Mutating a nanobody against the UPF0235 protein GX630_07605

The starting design was a 116-residue nanobody that sat across helices and an adjoining loop of its target, the UPF0235 protein GX630_07605 from Actinomycetota. All structures and outcomes described here were computed, with nothing measured in the lab.

Target sequence: MASRKTRRATLSGDDQSPGQAEIGPAIRVGTDALLVGVRVSPSARRTVLRGLYGDRLKVAVSAPPEDNRANQALTEVLAGWLGLRREDVRIEAGHASRDKVVAFAGISEAQLRSKLARLLEADRR

Starting nanobody: QVQLQESGGGLVQPGGSLRLSCAASGDFSGVVNMGWYRQSPGKQRELVATIFDDGSTNHVYSVKGRFTISRENAKNAWYLQMNSLKPEDTGVYYCHANDLRGAVSWGQGTQVTVSS

Folding the sequences together gives this model.
Amino acid sequence: MASRKTRRATLSGDDQSPGQAEIGPAIRVGTDALLVGVRVSPSARRTVLRGLYGDRLKVAVSAPPEDNRANQALTEVLAGWLGLRREDVRIEAGHASRDKVVAFAGISEAQLRSKLARLLEADRR
Amino acid sequence: QVQLQESGGGLVQPGGSLRLSCAASGDFSGVVNMGWYRQSPGKQRELVATIFDDGSTNHVYSVKGRFTISRENAKNAWYLQMNSLKPEDTGVYYCHANDLRGAVSWGQGTQVTVSS
Repeated sequence: MASRKTRRATLSGDDQSPGQAEIGPAIRVGTDALLVGVRVSPSARRTVLRGLYGDRLKVAVSAPPEDNRANQALTEVLAGWLGLRREDVRIEAGHASRDKVVAFAGISEAQLRSKLARLLEADRR
Repeated sequence: QVQLQESGGGLVQPGGSLRLSCAASGDFSGVVNMGWYRQSPGKQRELVATIFDDGSTNHVYSVKGRFTISRENAKNAWYLQMNSLKPEDTGVYYCHANDLRGAVSWGQGTQVTVSS
């Protein structure tokens, strides 16, 4: 019986170096897209990936907290980092909230998990 | 900062092939992917293909099976092999690089014209 994998990249008490452990947010398979929770910090000095907030990505955007501007900045930077078309990244839920669900199309779950893990590892430097 | 220069564009008949090259220089620390965009007449610039530092690639549907992105491991260069070219592939092709901090570097563009 195949069951949904419930474990994220391991952060348990293992003494492995950060470069050997996969880390990442939870990825849920939706109807036509992959879904990832994102915690957004608006009005930052620059747009930057800030790591994880629980099982969500934490992303700072320089755009103001108004829903449309911060949302556009978020989807644009995620598309760029992941090499996706602008239309392949959309806010699925939480348009007016700092806690958002972002939908990703045009990418497999394995590719998305791997690319997010690599982005998070590069950011820790 | 990364500086990018494209080459390899030109005029080709439908069904023909071209190979685009992107030569890159500067500081590559923080670059997470690189690739190609194109701008067809009357349209916005659109993604064509991306290659990542782990060698994985992504090609948009309209070019799958015809175009292949690649990179040289020992050089800061990547390529777009374009086979079975169609008139709709006509446009200015730009190489690009994406940085972890959200910066995007663009080349100046190279013209590809597919015409009888």

With each chain numbered sequentially, the nanobody's N33, N58 and N98 hydrogen-bonded to the target's backbone around G80, W81 and G83. Its V32, F52 and L100 rested on the helices, D53 formed a salt bridge with target R118, and framework residues L47 and V60 covered the loop at target R85. Each mutant was built on and compared with the best design so far, called the template.

V32M, in CDR1, made predicted binding much weaker. Valine had rested against target L119, and with methionine the nanobody could not be placed reliably. The longer side chain may not have fitted.

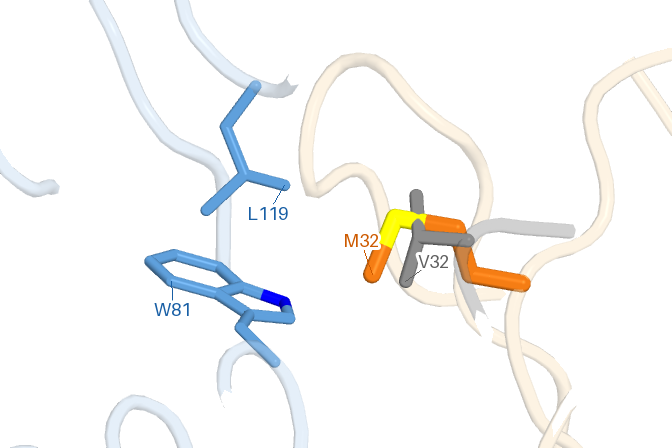
V32M beside target W81 and L119, with the old side chain in gray, the new one in orange and target residues in blue. These views use one predicted model apiece and draw its polar contacts as dashes; the description keeps to bonds found in a majority of the models.

Predicted binding also fell sharply with D99L in CDR3. The aspartate had hydrogen-bonded to target W81 through its backbone, while the mutant had no dependable pose. Leucine offers the same backbone groups, so that contact alone did not explain the loss.

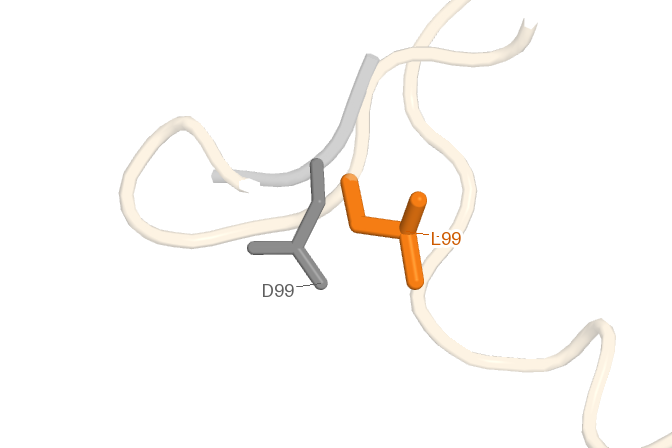
D99L laid onto the template's pose, with no target residue close enough to draw.

The CDR2 mutant S56L was predicted to bind far more weakly. Serine had made a hydrogen bond to target K115, which a leucine side chain cannot do, and the docking became uncertain. A greasy group may have been a poor neighbor for the charged lysine.

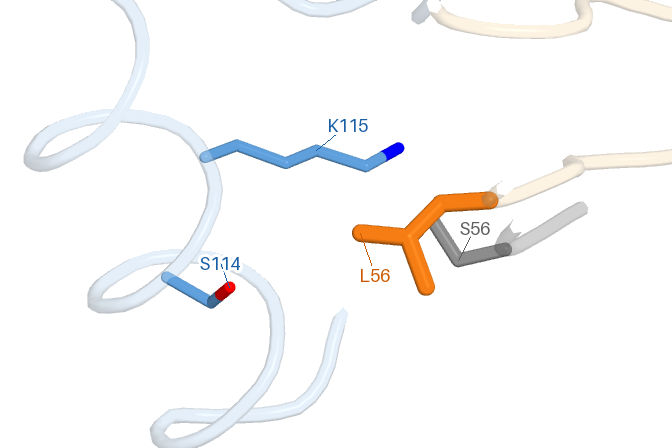
S56L with target S114 and K115.

F52T, also in CDR2, gave much weaker predicted binding. The ring had lain against target L82 and K115, and no convincing complex emerged without it. Small, polar threonine probably could not cover the leucine and the lysine's hydrocarbon stem.

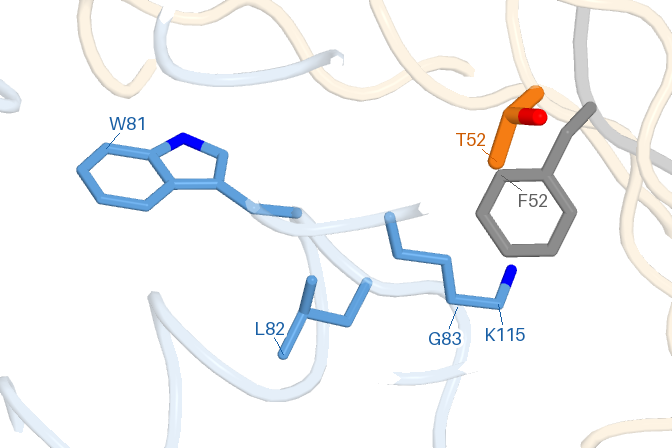
F52T with target W81, L82, G83 and K115.

With G102H in CDR3, predicted binding was stronger, and this mutant became the template. Glycine had only grazed target V77 and W81, and histidine made no lasting contact itself. Nearby, however, the nanobody's L100 gained packing against target W81 and its R101 bonded to the backbone of target A122 and D123, while its D99 lost the bond to W81. Replacing flexible glycine may have favored a loop shape that presented these neighbors better.

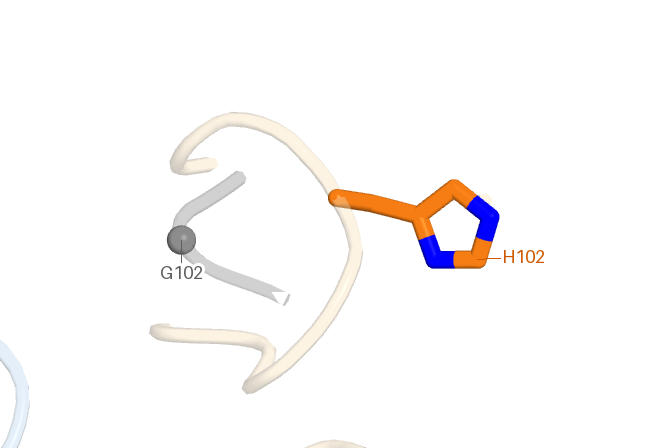
G102H with the old nanobody laid onto the new pose and no target residue close enough to draw.

L100F, in the same loop, weakened predicted binding greatly. Leucine had nestled among target L49, W81, L119, A122 and D123. Phenylalanine kept only A122 and D123, and the nanobody's R101 lost its bonds to their backbone. The rigid ring was probably too bulky to settle into this largely hydrophobic patch.

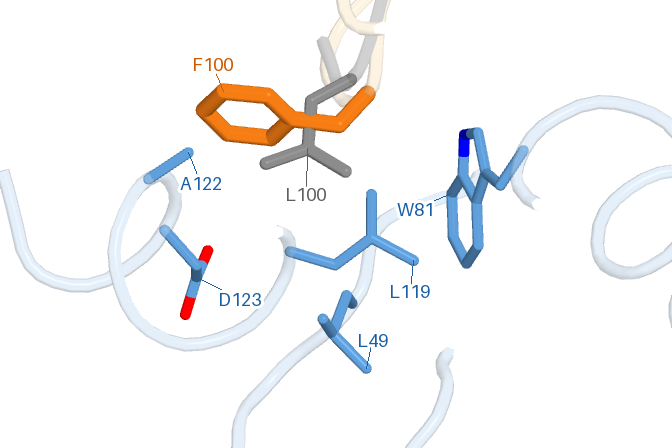
L100F with target L49, W81, L119, A122 and D123.

Much weaker predicted binding followed L100Q as well. Leucine's broad packing gave way to a complex with no trustworthy arrangement. Glutamine is similar in size, which suggested that its polar amide was the difficulty.

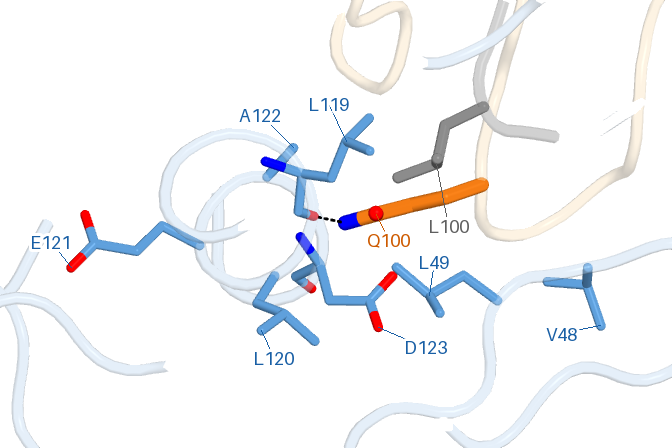
L100Q with target residues including L49, L119, A122 and D123.

S56Q left predicted binding about the same, and the template kept serine. Glutamine gave up the hydrogen bond and merely brushed target S114 and K115, while target W81 gained packing from the nanobody's V32 and a backbone bond from its D99. Serine's bond therefore looked dispensable here. Polarity may have mattered more, although leucine had been tried on an earlier template.

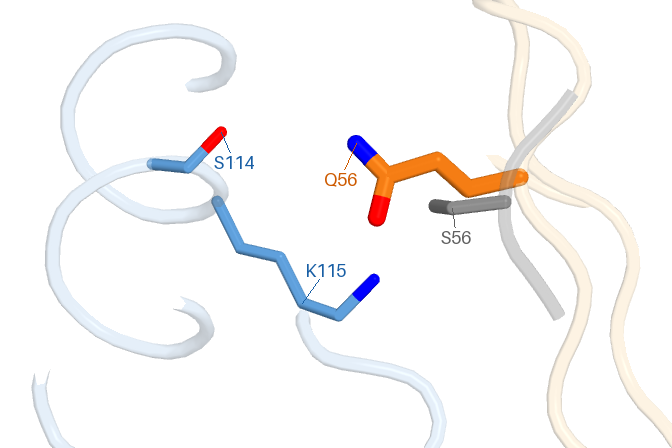
S56Q with target S114 and K115.

The CDR3 mutation N98Y led to weaker predicted binding. Asparagine had both touched target G80 and hydrogen-bonded to its backbone. Tyrosine retained only the packing, and the nanobody's R101 lost its bond to target A122. A short amide seemed better placed to reach that backbone than a hydroxyl at the far end of a ring.

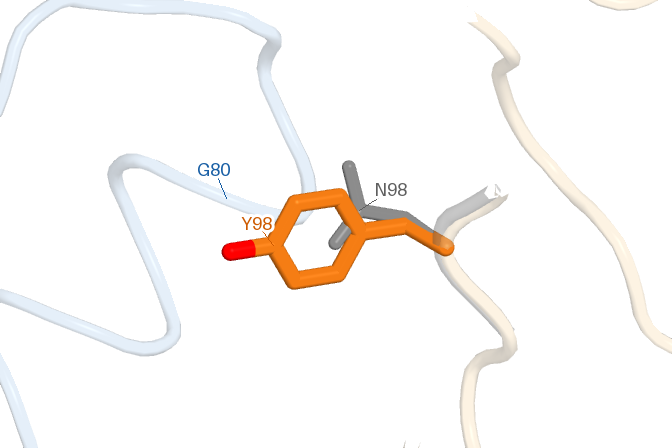
N98Y with target G80.

Predicted binding was far weaker for V32E. Valine had made a hydrophobic contact with target L119, whereas the mutant found no reliable position. Burying a charge there would be costly, though the methionine result suggested that length was also a problem.

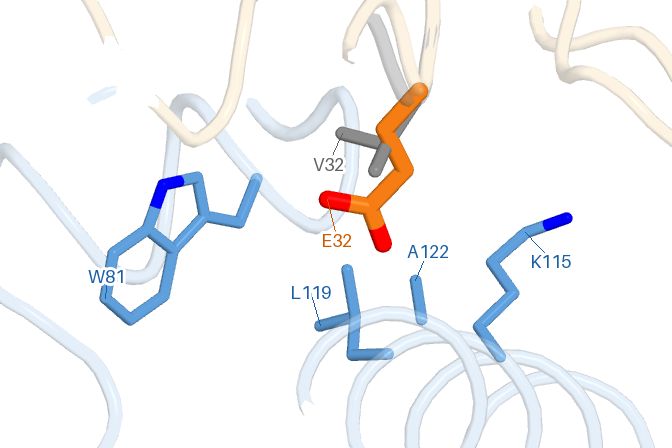
V32E laid onto the template's pose, with target W81, K115, L119 and A122.

D99S strengthened predicted binding and joined G102H in the template. Aspartate had been left only skimming target W81. Serine restored the hydrogen bond from its own backbone to that tryptophan, and the nanobody's V32 now packed against it too. Given the earlier leucine result, a small polar residue may have let the loop settle where simply removing the charge did not.

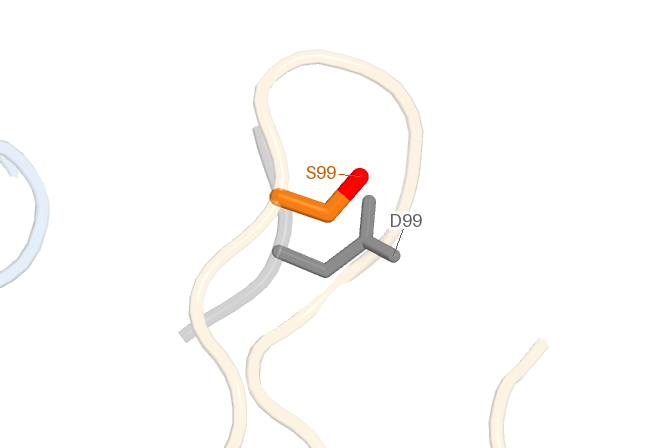
D99S, with no target residue close enough to draw.

In CDR2, D54E made little difference to predicted binding and was not kept. In the template, aspartate both leaned on target R118 and formed a salt bridge with it, while glutamate preserved only the packing. The nanobody's D53 still paired with that arginine, which may have cushioned the loss.

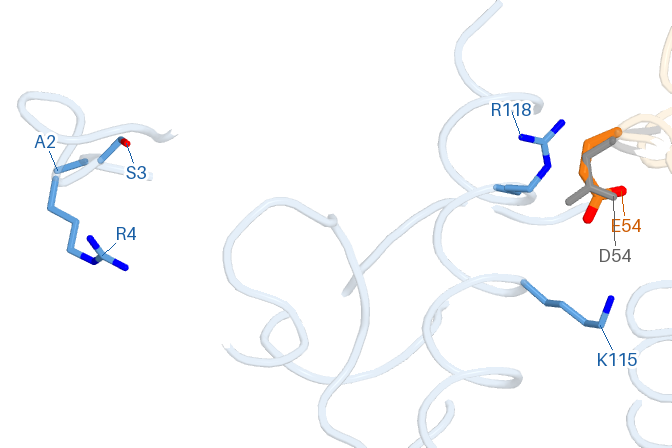
D54E with target A2, S3, R4, K115 and R118.

The F52I mutant had much weaker predicted binding. Phenylalanine had spanned target L82, G83 and K115, and isoleucine left the pose in doubt. Together with threonine, this implied that the site needed a broad, flat ring and that hydrophobicity alone was insufficient.

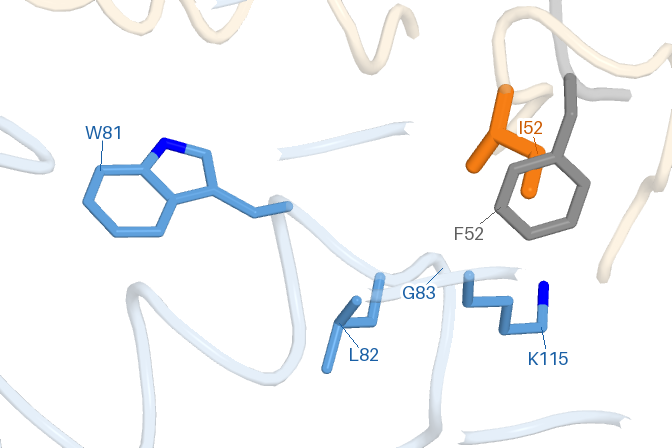
F52I with target W81, L82, G83 and K115.

N33W in CDR1 caused a large drop in predicted binding. Asparagine had bonded to the backbone of target G80 and W81, and the mutant could not be docked with any certainty. Tryptophan probably crowded this close approach while failing to reproduce the amide's bonds.

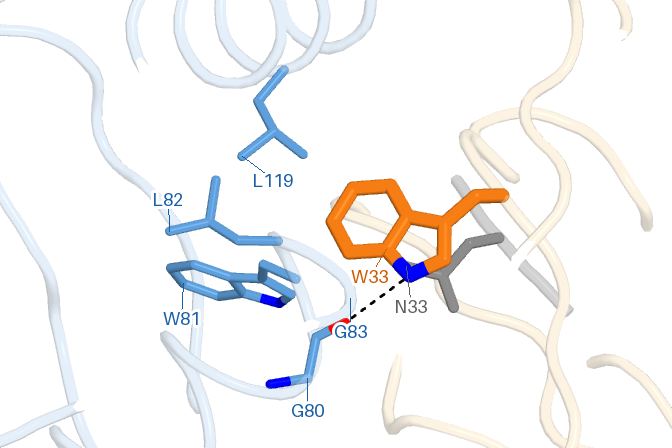
N33W with target G80, W81, L82, G83 and L119.

With N58A in CDR2, predicted binding was again much weaker. The hydrogen bond to the backbone of target G83 disappeared, and alanine made no consistent contact in its place. Since alanine adds no bulk, the missing amide was the likely cause.

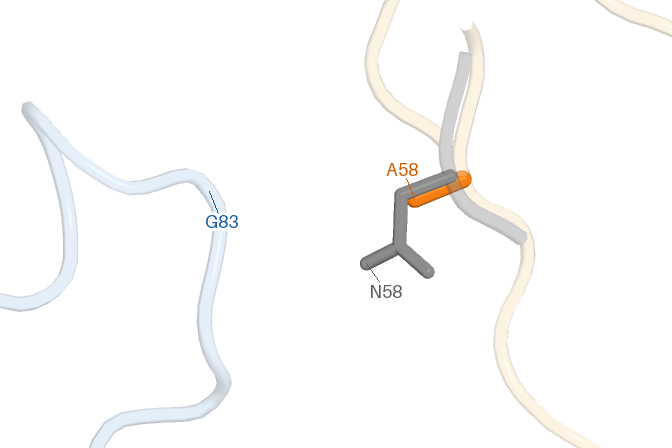
N58A with target G83.

L100N was predicted to bind more weakly than the template. Leucine had contacted target L49, W81, A122 and D123, but asparagine reached only W81, and the nanobody's F52 lost its packing against target G83. The polar side chain apparently could not fill the patch as leucine had.

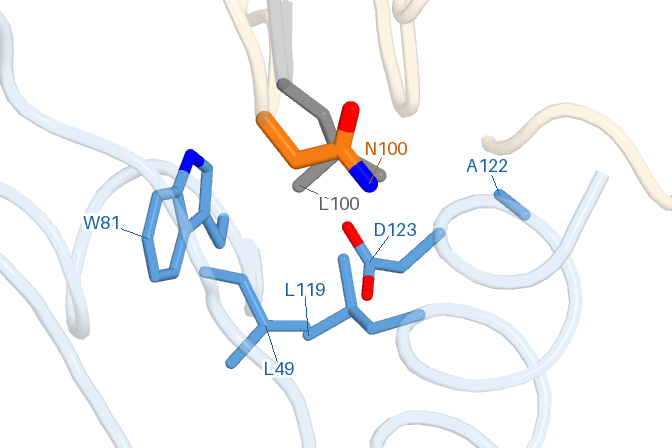
L100N with target L49, W81, L119, A122 and D123.

The best design carried G102H and D99S. Its predicted binding was much stronger than the starting nanobody's, and its interface was modelled with confidence.

Final nanobody: QVQLQESGGGLVQPGGSLRLSCAASGDFSGVVNMGWYRQSPGKQRELVATIFDDGSTNHVYSVKGRFTISRENAKNAWYLQMNSLKPEDTGVYYCHANSLRHAVSWGQGTQVTVSS

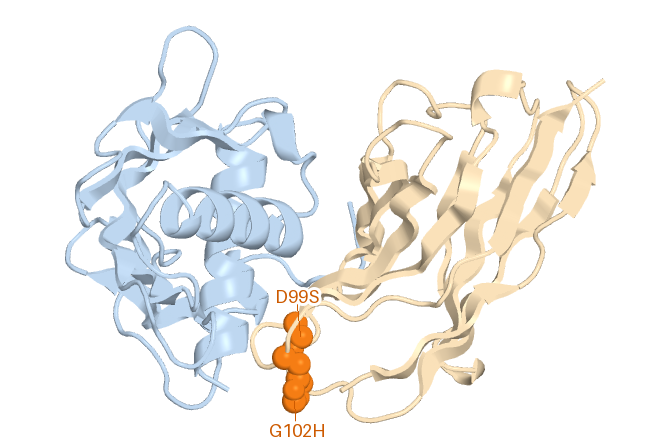
The final complex, with the target in pale blue, the nanobody in pale orange and its S99 and H102 side chains as orange spheres.

Overall, the predictions favored a binder that met the target's backbone at G80, W81 and G83 with short amides at N33, N58 and N98. Around these, they favored closely fitted hydrophobic side chains on the nanobody: compact V32, aromatic F52 and aliphatic L100. Its acidic D53 and D54 complemented target R118, with glutamate tolerated at 54, as was polar glutamine at 56. In CDR3, serine at 99 and histidine at 102 were preferred, apparently for their effect on the loop and its neighbors.

The nanobody changes to avoid, by these predictions, were replacing those three asparagines, lengthening residue 32, removing the ring at 52, putting an aromatic or polar side chain at 100, and placing leucine at 56 or 99.